# Reading an antibody interface on an N-acetyltransferase

## The chains and the site

Target, an N-acetyltransferase from Gammaproteobacteria (possibly one domain of it): MTDVQHLPDEHRFVILHEGHEALLTYRLFKNGAQNAIDFNSTFVPPEFRGNGFAEKLVRAGIKWAKEQGYELHASCWYAAKFIR

Starting binder, an antibody Fv with heavy (H:) and light (L:) chains: VH: QVQLVQSGAEVKKPGASVKVSCKASGYNIKYNHVHWVRQAPGQGLEWMGEIFVAVGETNYNEKFNTRVTMTRDTSTSTVYMELSSLRSEDTAVYYCVLVPNTPLTDGFYYWGQGTTVTVSS VL: DIQLTQSPSFLSASVGDRVTITCSASTSVNGVEWYQQKPGKAPKLLIYTTSNLQSGVPSRFSGSGSGTEFTLTISSLQPEDFATYYCHQYYYNRWTFGQGTKLEIK

Co-folded model of the target and the binder:
Amino acid sequence: MTDVQHLPDEHRFVILHEGHEALLTYRLFKNGAQNAIDFNSTFVPPEFRGNGFAEKLVRAGIKWAKEQGYELHASCWYAAKFIR
Amino acid sequence: QVQLVQSGAEVKKPGASVKVSCKASGYNIKYNHVHWVRQAPGQGLEWMGEIFVAVGETNYNEKFNTRVTMTRDTSTSTVYMELSSLRSEDTAVYYCVLVPNTPLTDGFYYWGQGTTVTVSS
Amino acid sequence: DIQLTQSPSFLSASVGDRVTITCSASTSVNGVEWYQQKPGKAPKLLIYTTSNLQSGVPSRFSGSGSGTEFTLTISSLQPEDFATYYCHQYYYNRWTFGQGTKLEIK
């Protein structure tokens, strides 16, 4: 299993696997005085679907966002399932 | 300063296709969604769909799913919306809309200037 | 799909009036945006995520609400505020707009 890498300057988390890239993108914004994050895209190449990569990406993103103290939002349907 | 500049107005006959371009400057849109929204004369705003620029993955409003194609050229920071089998009710202003991934911004949406498409016999 | 229903669809008011426009969602959403649109122009963002004022928007505009009920308030109507107003949501891989509220001068 390949590890999740965080590319913070590009606002995404990635898994590189067999020459392909799975990713989670996010957007940072202010909500009043609160710093917030919106997980807005999750993509897994068709060749890798069924390997749990989308879940690994989202869980890594949420863990990092909580460590930063961000208010969690998800406009991506998949990521939204994990934020409730 | 982020700018979205769309291609010019189009006049088409029923049954034709139209392809509208939207070029972004001042921001790298590669890892963003670009949305398309249209507005018929005197009507409200209607979401047509979105494209994730980096990989070209699309998500279309079911109403347009059989007739709309969204594409991109990441090297020119340009996205395209093509609507086929045009009808008179497709007469509208078409907008591209970007939500940038800038750190901790209070700005949410950048709209293109709009492209008027007129479908007439 | 989430539907947004605005009330009223049409409003006639005078300069100086306090105006409230409501947006009802068919299911709970985490927030809405409010746009102002003048004829021949692209929509202009006023409020994002329910209550956050977009930079450069006058403080007479405010937003509130949660769950399924949201409001836009203009505390003292100015001549430049006569426009059509839309609420908008972007959750669950789909954008939805309310049908619009046209605000005209009395």
């Amino acid at each position: 299993m390949t590890d999740v890498q965080h590319l913070p300057d590009e606002h995404r988390f990635v898994i590189l696997h067999e020459g392909h890239e799975a990713l989670l993108t996010y957007r940072l914004f202010k909500n009043g005085a609160q710093n917030a994050i919106d997980f807005n895209s999750t993509f897994v190449p068709p060749e890798f679907r069924g390997n749990g990569f989308a879940e690994k990406l989202v869980r890594a993103g949420i863990k990092w966002a909580k460590e930063q103290g961000y208010e969690l939002h998800a406009s991506c349907w998949y990521a939204a399932k994990f934020i409730r | 300063q982020v700018q979205l500049v769309q291609s010019g107005a189009e006049v088409k006959k029923p049954g034709a296709s139209v392809k509208v371009s939207c070029k972004a400057s001042g921001y790298n849109i590669k890892y963003n969604h670009v949305h398309w929204v249209r507005q018929a004369p005197g009507q409200g705003l209607e979401w047509m769909g979105e494209i994730f620029v980096a990989v070209g993955e699309t998500n279309y409003n079911e109403k347009f799913n059989t007739r709309v194609t969204m594409t991109r050229d990441t090297s020119t920071s340009t996205v395209y919306m093509e609507l086929s089998s045009l009808r008179s009710e497709d007469t509208a202003v078409y907008y591209c809309v970007l939500v940038p991934n800038t750190p901790l911004t209070d700005g949410f949406y950048y709209w293109g200037q709009g492209t008027t498409v007129t479908v007439s016999s | 799909d989430i539907q947004l229903t605005q009330s009223p669809s049409f409003l006639s008011a005078s300069v100086g009036d306090r105006v409230t426009i409501t947006c009802s969602a068919s299911t709970s959403v985490n927030g809405v945006e409010w746009y102002q649109q003048k004829p021949g122009k692209a929509p202009k963002l006023l409020i994002y995520t329910t209550s956050n004022l977009q930079s450069g928007v006058p403080s007479r505009f405010s937003g509130s609400g949660s769950g399924t009920e949201f409001t836009l308030t203009i505390s003292s109507l100015q001549p430049e505020d006569f426009a059509t107003y839309y609420c908008h949501q972007y959750y669950y891989n789909r954008w939805t707009f309310g049908q619009g509220t046209k605000l005209e001068i009395k």

Binder residues carry the prefix H: or L:, target residues carry none, and numbering runs sequentially along each chain. The structures and binding effects described here are all computed; none has been measured.

The site is mostly strand, with helix and loop at its edges. It mixes basic side chains (Arg12, Arg27, Lys30) with greasy or aromatic ones (Leu23, Phe29, Phe43, Trp77). In the starting model, the heavy chain's CDR1 and CDR2 cover Arg12, Leu23, Thr25, Ser41 and Phe43, while its CDR3 lies along His11, Arg27 and Phe29. The light chain's CDR2 holds Asn31 and Gly32, and its CDR3 runs beside His73 to Trp77.

Each round below tests one or two mutations on the parent sequence, meaning the best design so far.

## Heavy CDR3 and the light-chain loops

Problem: Round 1 pairs H:T105F with L:N52E. H:Thr105, in CDR3, has no steady target contact. L:Asn52, in CDR2, hydrogen-bonds to Asn31 and to the backbone of Gly32. Can a ring and an acid do better?

Solution: No. The pair is predicted to weaken binding severely, so the parent sequence stays. Neither new side chain is placed with confidence. A likely factor is that Glu swaps a neutral amide, able to both give and accept hydrogen bonds, for a charged acid.

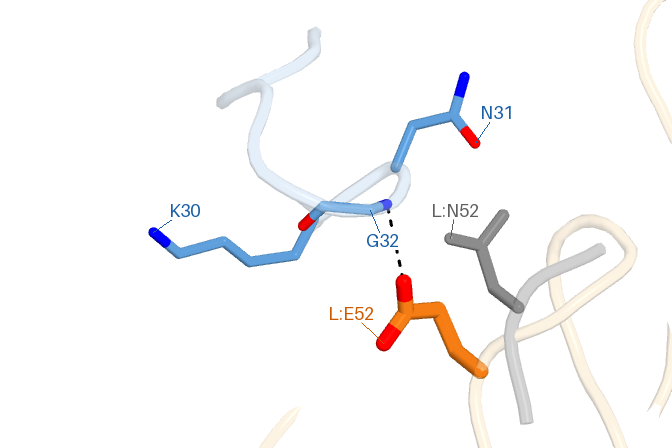
Close-up of L:N52E near the target's Lys30, Asn31 and Gly32, with the old side chain gray, the new one orange and the target's residues blue. Throughout, dashed lines are the polar contacts of just the one model drawn; the description keeps to bonds found in a majority of the models.

Problem: Round 2 combines H:P103E and L:Y90N. H:Pro103, in CDR3, only grazes Leu28. L:Tyr90, in the light CDR3, hydrogen-bonds to Arg27 and lies against Ser75. What does this exchange bring?

Solution: Predicted affinity falls, and the parent sequence is kept. H:Glu103 does gain a hydrogen bond to the backbone of Lys30, and H:Phe108 now meets Leu28. But L:Asn90 has only slight contact with Arg27 and Ser75, and L:Tyr91 loses its hydrogen bond to His73. The smaller Asn probably gives up more contact than the new Glu returns.

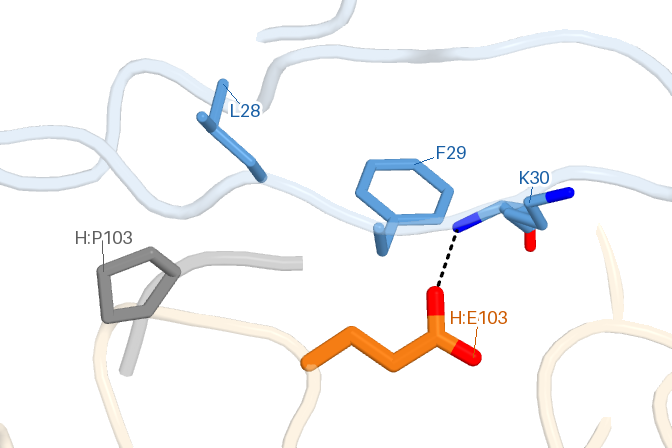
Close-up of H:P103E beside the target's Leu28, Phe29 and Lys30, with the old binder laid onto the new pose.

## Heavy CDR2 on the strands

Problem: Round 3 tests H:F52Y with H:P100R. H:Phe52, in CDR2, sits against Leu23 and Thr25. H:Pro100, in CDR3, lightly meets Arg27. Do a hydroxyl and a positive charge suit these places?

Solution: Together they are predicted to be very harmful, and the parent sequence does not change. The model settles on no reliable position for either residue. One plausible reason is that Arg brings a positive charge towards Arg27, where like charges repel. The share due to H:F52Y is unknown.

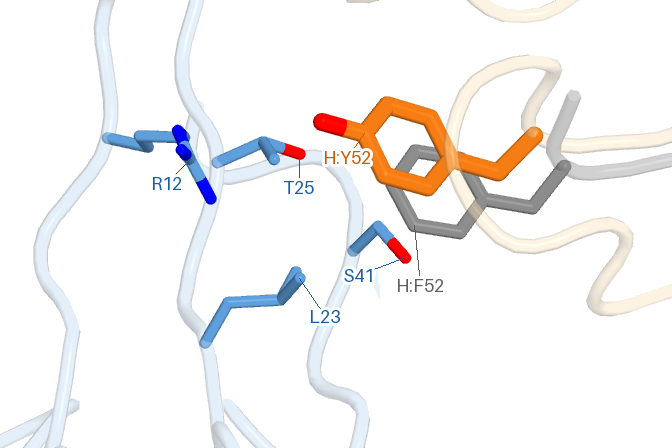
Close-up of H:F52Y with the target's Arg12, Leu23, Thr25 and Ser41.

## The light-chain tyrosines and their partners

Problem: Round 4 joins L:T49S to L:Y91F. L:Thr49, in CDR2, makes marginal contact with Phe29, Asn31 and His73. L:Tyr91, in CDR3, hydrogen-bonds to His73 and rests on Ala74 and Ser75. Can both be trimmed?

Solution: Predicted binding is far weaker, so neither mutation is carried forward. Both new residues are left without a dependable placement. Phe keeps the ring but lacks the hydroxyl that Tyr can offer His73, which may contribute.

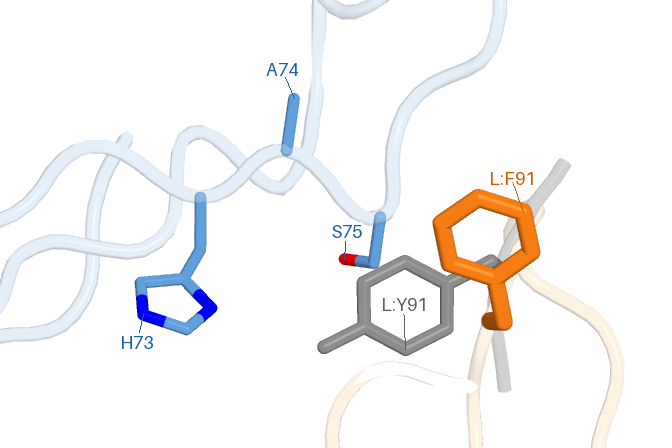
Close-up of L:Y91F with the target's His73, Ala74 and Ser75.

Problem: Round 5 makes two neighboring changes, L:Y91L and L:Y92F. L:Tyr91 has the contacts just described. L:Tyr92 shares a backbone-to-backbone hydrogen bond with Ser75 and lies against Trp77. Is greasy character enough here?

Solution: Apparently not: the double mutant is predicted to impair binding, and the parent sequence stands. Neither side chain has a trustworthy pose. Leu has neither ring nor hydroxyl, a likely cost at position 91, but the pair cannot show which mutation matters more.

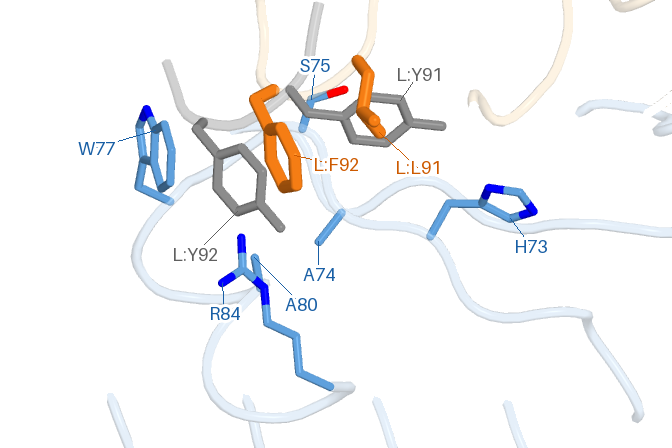
Close-up of L:Y92F and L:Y91L with the target's His73, Ala74, Ser75, Trp77, Ala80 and Arg84.

Problem: Round 6 puts H:N101D together with L:Y92T. H:Asn101, in CDR3, touches His11 and Arg27, and L:Tyr92 covers Trp77. Would an acid near Arg27 help?

Solution: The combination is predicted to weaken binding greatly, leaving the parent sequence in place. No firm contacts emerge for either new residue. Opposite charges attract, so Asp near Arg27 does not explain the drop; the loss of an aromatic ring beside Trp77 is a likelier contributor.

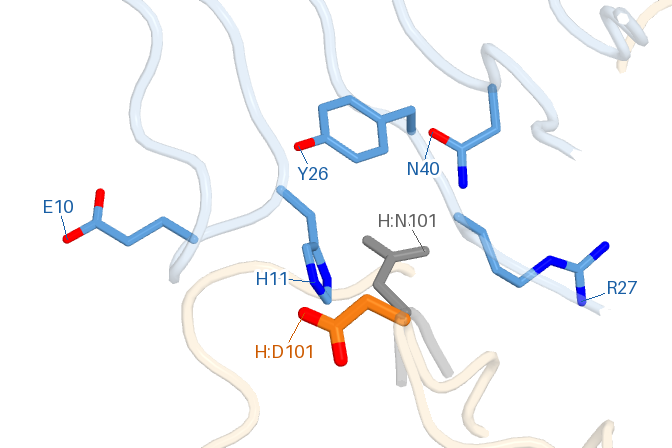
Close-up of H:N101D with the target's Glu10, His11, Tyr26, Arg27 and Asn40.

Problem: Round 7 returns to light CDR2 with L:N52T, alongside H:V99D in heavy CDR3. H:Val99 leans on Arg27, while L:Asn52 keeps its hydrogen bonds to Asn31 and Gly32. Can a shorter polar residue and an acid take over?

Solution: Predicted affinity drops steeply, and the parent sequence is retained. Both replacements end up in uncertain positions. Thr is polar but has no amide, so it probably cannot replace both of Asn's hydrogen bonds.

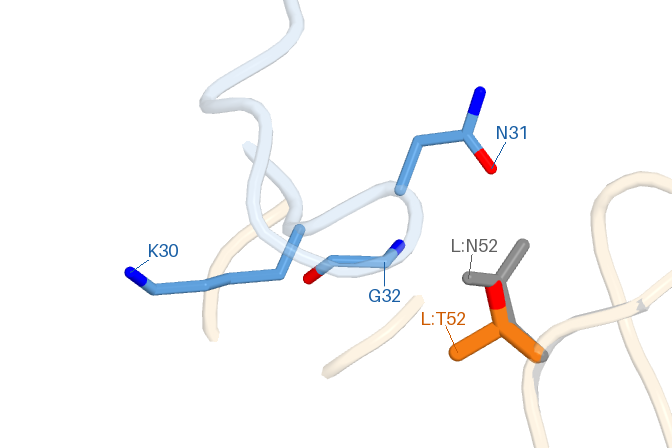
Close-up of L:N52T near the target's Lys30, Asn31 and Gly32, with the variant laid onto the earlier design's pose.

Problem: Round 8 isolates L:Y91L. The old Tyr hydrogen-bonds to His73 and sits against Ala74 and Ser75. What does this mutation do alone?

Solution: By itself it is predicted to be strongly harmful, so Tyr91 remains in the parent sequence. The pose of L:Leu91 is unclear. The result fits a cost for losing the polar, aromatic side chain. Oddly, the double mutant with L:Y92F fares less badly, and the contacts do not explain why.

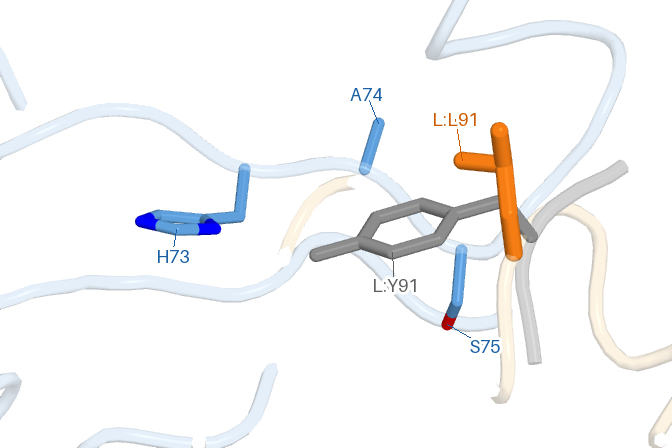
Close-up of L:Y91L with the target's His73, Ala74 and Ser75.

Problem: Round 9 brings in H:L104Y and L:Y90S. H:Leu104, in CDR3, has no steady target contact, whereas L:Tyr90 reaches Arg27 and Ser75. Can the aromatic ring move from one chain to the other?

Solution: This is predicted to impair binding badly, and the parent sequence is unchanged. Neither residue lands in a well-defined place. Ser is much smaller than Tyr and probably cannot span the same contacts.

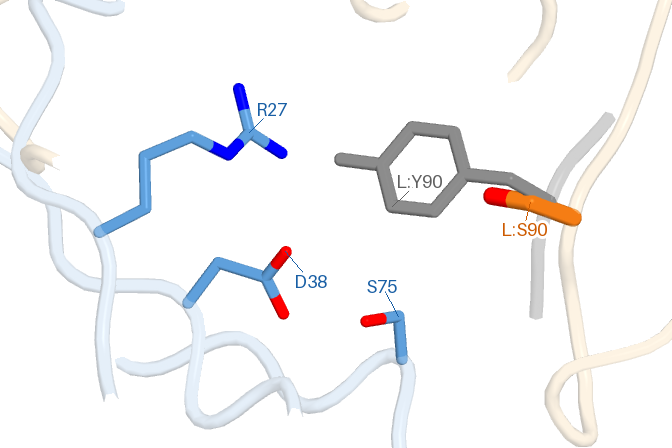
Close-up of L:Y90S with the target's Arg27, Asp38 and Ser75, the variant laid onto the earlier design's pose.

Problem: Round 10 tries H:T102Y with L:Y92R. H:Thr102, in CDR3, has slight contact with His11 and Leu28; L:Tyr92 again lies against Trp77. Does a long, charged side chain work there?

Solution: Predicted binding is much weaker, and the parent sequence holds. The model gives no convincing pose for either change. Arg has no aromatic ring to set against Trp77, which may be part of the cost.

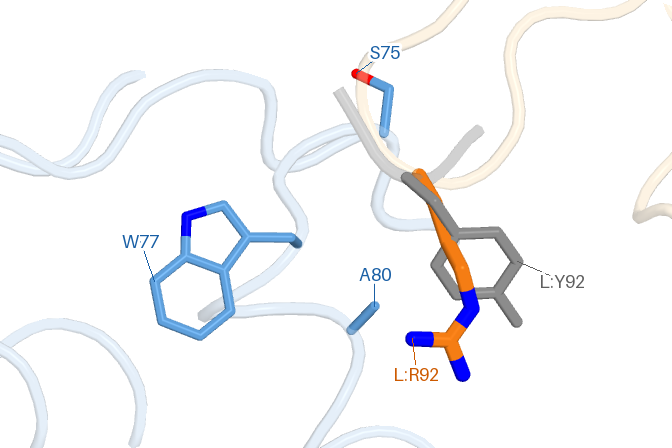
Close-up of L:Y92R with the target's Ser75, Trp77 and Ala80.

## Heavy CDR3 beside Arg27

Problem: Round 11 replaces two adjacent residues, H:V99A and H:P100I. H:Val99 rests on Arg27, and H:Pro100 lightly meets the same residue. Does shifting the bulk by one position matter?

Solution: The pair is predicted to weaken binding, so it is not kept. H:Ala99 loses steady contact, and H:Ile100 still only brushes Arg27. Elsewhere, H:Tyr31 gains Leu23, but H:His33 loses Ser41 and H:Phe52 loses Thr25. Ala is probably too small to replace Val against Arg27.

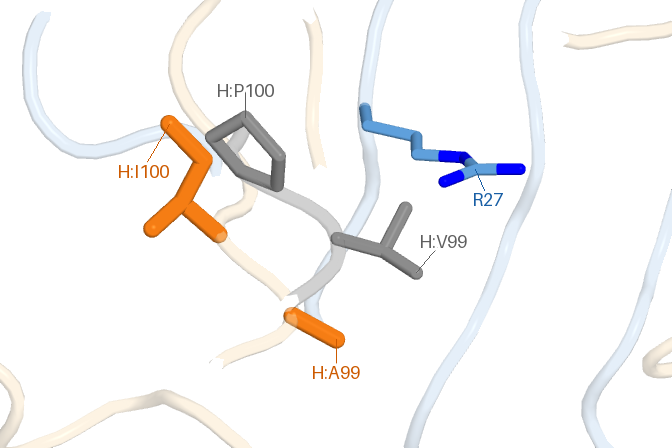
Close-up of H:V99A and H:P100I with the target's Arg27.

## Light CDR2 and the base of heavy CDR3

Problem: Round 12 makes a single mutation, L:T49F. Thr49 has only marginal contact with Phe29, Asn31 and His73. What does a large aromatic ring do in its place?

Solution: It is predicted to strengthen binding and becomes part of the parent sequence. L:Phe49 now sits firmly against all three residues, though L:Tyr91 loses its hydrogen bond to His73. The larger ring likely fills space that Thr leaves open, and does so beside another aromatic, Phe29.

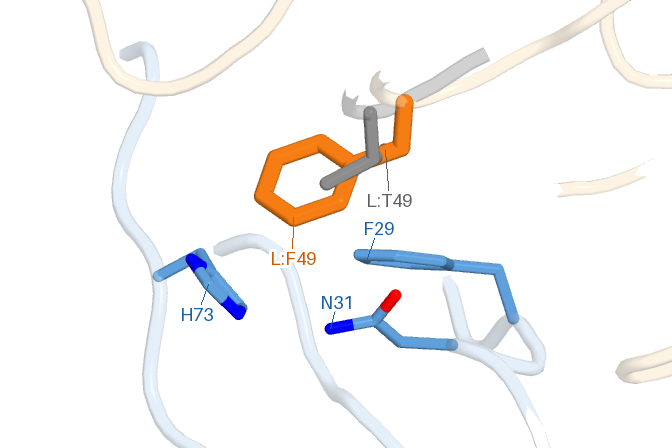
Close-up of L:T49F with the target's Phe29, Asn31 and His73.

Problem: Round 13, built on that new parent sequence, joins H:F108P to L:N30H. H:Phe108, late in CDR3, lies against Phe29. L:Asn30, in CDR1, is only loosely in touch with Ala74. Can they change together?

Solution: Predicted affinity falls heavily, and the parent sequence keeps both original residues. Neither replacement is confidently positioned. Pro lacks the aromatic ring that Phe sets against Phe29, a probable loss, though L:N30H is not tested separately.

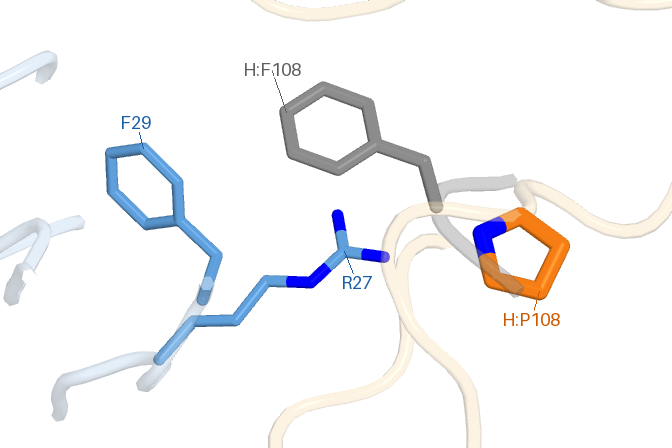
Close-up of H:F108P with the target's Arg27 and Phe29.

## Heavy CDR1 and CDR2

Problem: Round 14 tests H:H33Q alone. H:His33, in CDR1, hydrogen-bonds to Ser41 and rests against it. Can another polar side chain do the job?

Solution: Not in this model: the mutation is predicted to be harmful, and His33 stays in the parent sequence. H:Gln33 instead hydrogen-bonds to the backbone of Asn40. L:Tyr92 gains Ala80, while H:Leu104 loses Leu28 and Asn35. Gln is polar but not aromatic, so it may be a poor stand-in for His.

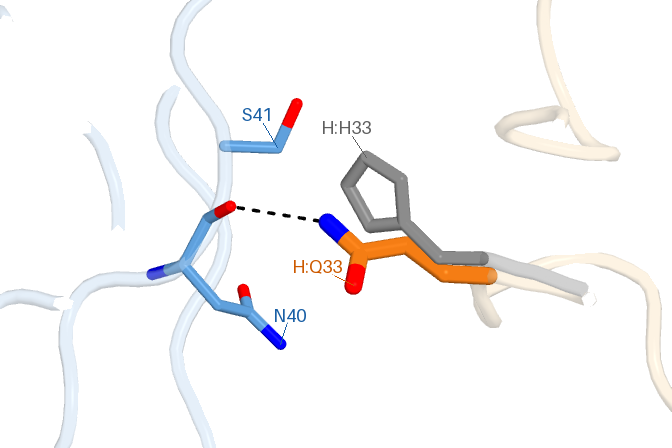
Close-up of H:H33Q with the target's Asn40 and Ser41.

Problem: Round 15 pairs H:Y31I in CDR1 with H:E57N in CDR2. H:Tyr31 hydrogen-bonds to Arg12 and lies against it; H:Glu57 touches Phe43. What follows when both go?

Solution: Predicted binding is stronger, and both mutations enter the parent sequence. H:Ile31 moves to Glu10, while H:Asn57 still meets Phe43. H:His33 gains Thr25, H:Phe52 gains Arg12 and H:Val55 gains Leu23, against lost contacts from H:Asn101 and H:Leu104. Removing a charge beside greasy Phe43 may help, but the two effects are not separated.

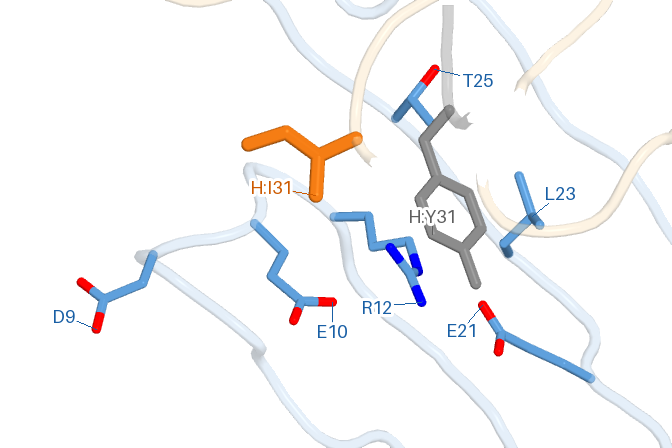
Close-up of H:Y31I with the target's Asp9, Glu10, Arg12, Glu21, Leu23 and Thr25.

## The whole interface

The best design overall is the starting binder with L:T49F, H:Y31I and H:E57N. It is predicted to bind far more strongly than the start, and its modelled interface is confident.

Final binder: VH: QVQLVQSGAEVKKPGASVKVSCKASGYNIKINHVHWVRQAPGQGLEWMGEIFVAVGNTNYNEKFNTRVTMTRDTSTSTVYMELSSLRSEDTAVYYCVLVPNTPLTDGFYYWGQGTTVTVSS VL: DIQLTQSPSFLSASVGDRVTITCSASTSVNGVEWYQQKPGKAPKLLIYFTSNLQSGVPSRFSGSGSGTEFTLTISSLQPEDFATYYCHQYYYNRWTFGQGTKLEIK

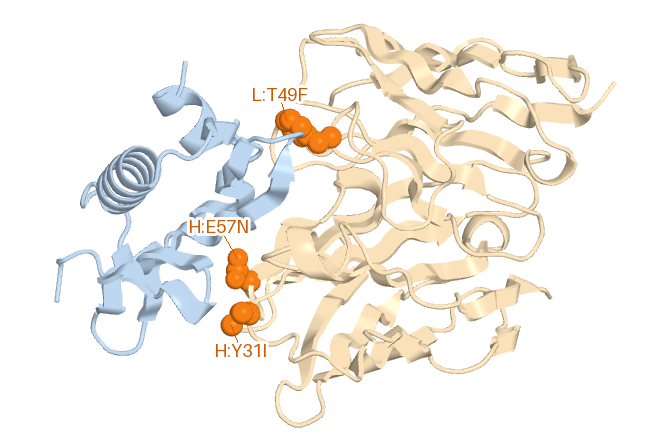
The whole final complex, with the target pale blue, the binder pale orange and the side chains that differ from the start shown as orange spheres.

## What this target wants from a binder

The clearest lesson is at L:49, where the predictions favor a large aromatic side chain against Phe29, Asn31 and His73. Nearby, L:52 favors Asn: Glu and Thr both accompany large predicted losses, though always with a second mutation.

In light CDR3, keep Tyr at 90, 91 and 92. Only Leu at 91 is tested alone, and it is predicted to be harmful; the other replacements come in pairs. The 91 hydrogen bond to His73 is not essential, since L:T49F improves predicted binding without it.

On the heavy chain, His33 is favored over Gln. Val99 and Phe108 appear to supply useful greasy contact near Arg27 and Phe29, and Phe52 does so at Leu23 and Thr25, but their replacements are all tested in pairs. Ile31 and Asn57 are favored together, with individual credit unknown.

Avoid shrinking side chains that cover the target, placing positive charge near Arg27, or assuming that an acid there will pay off.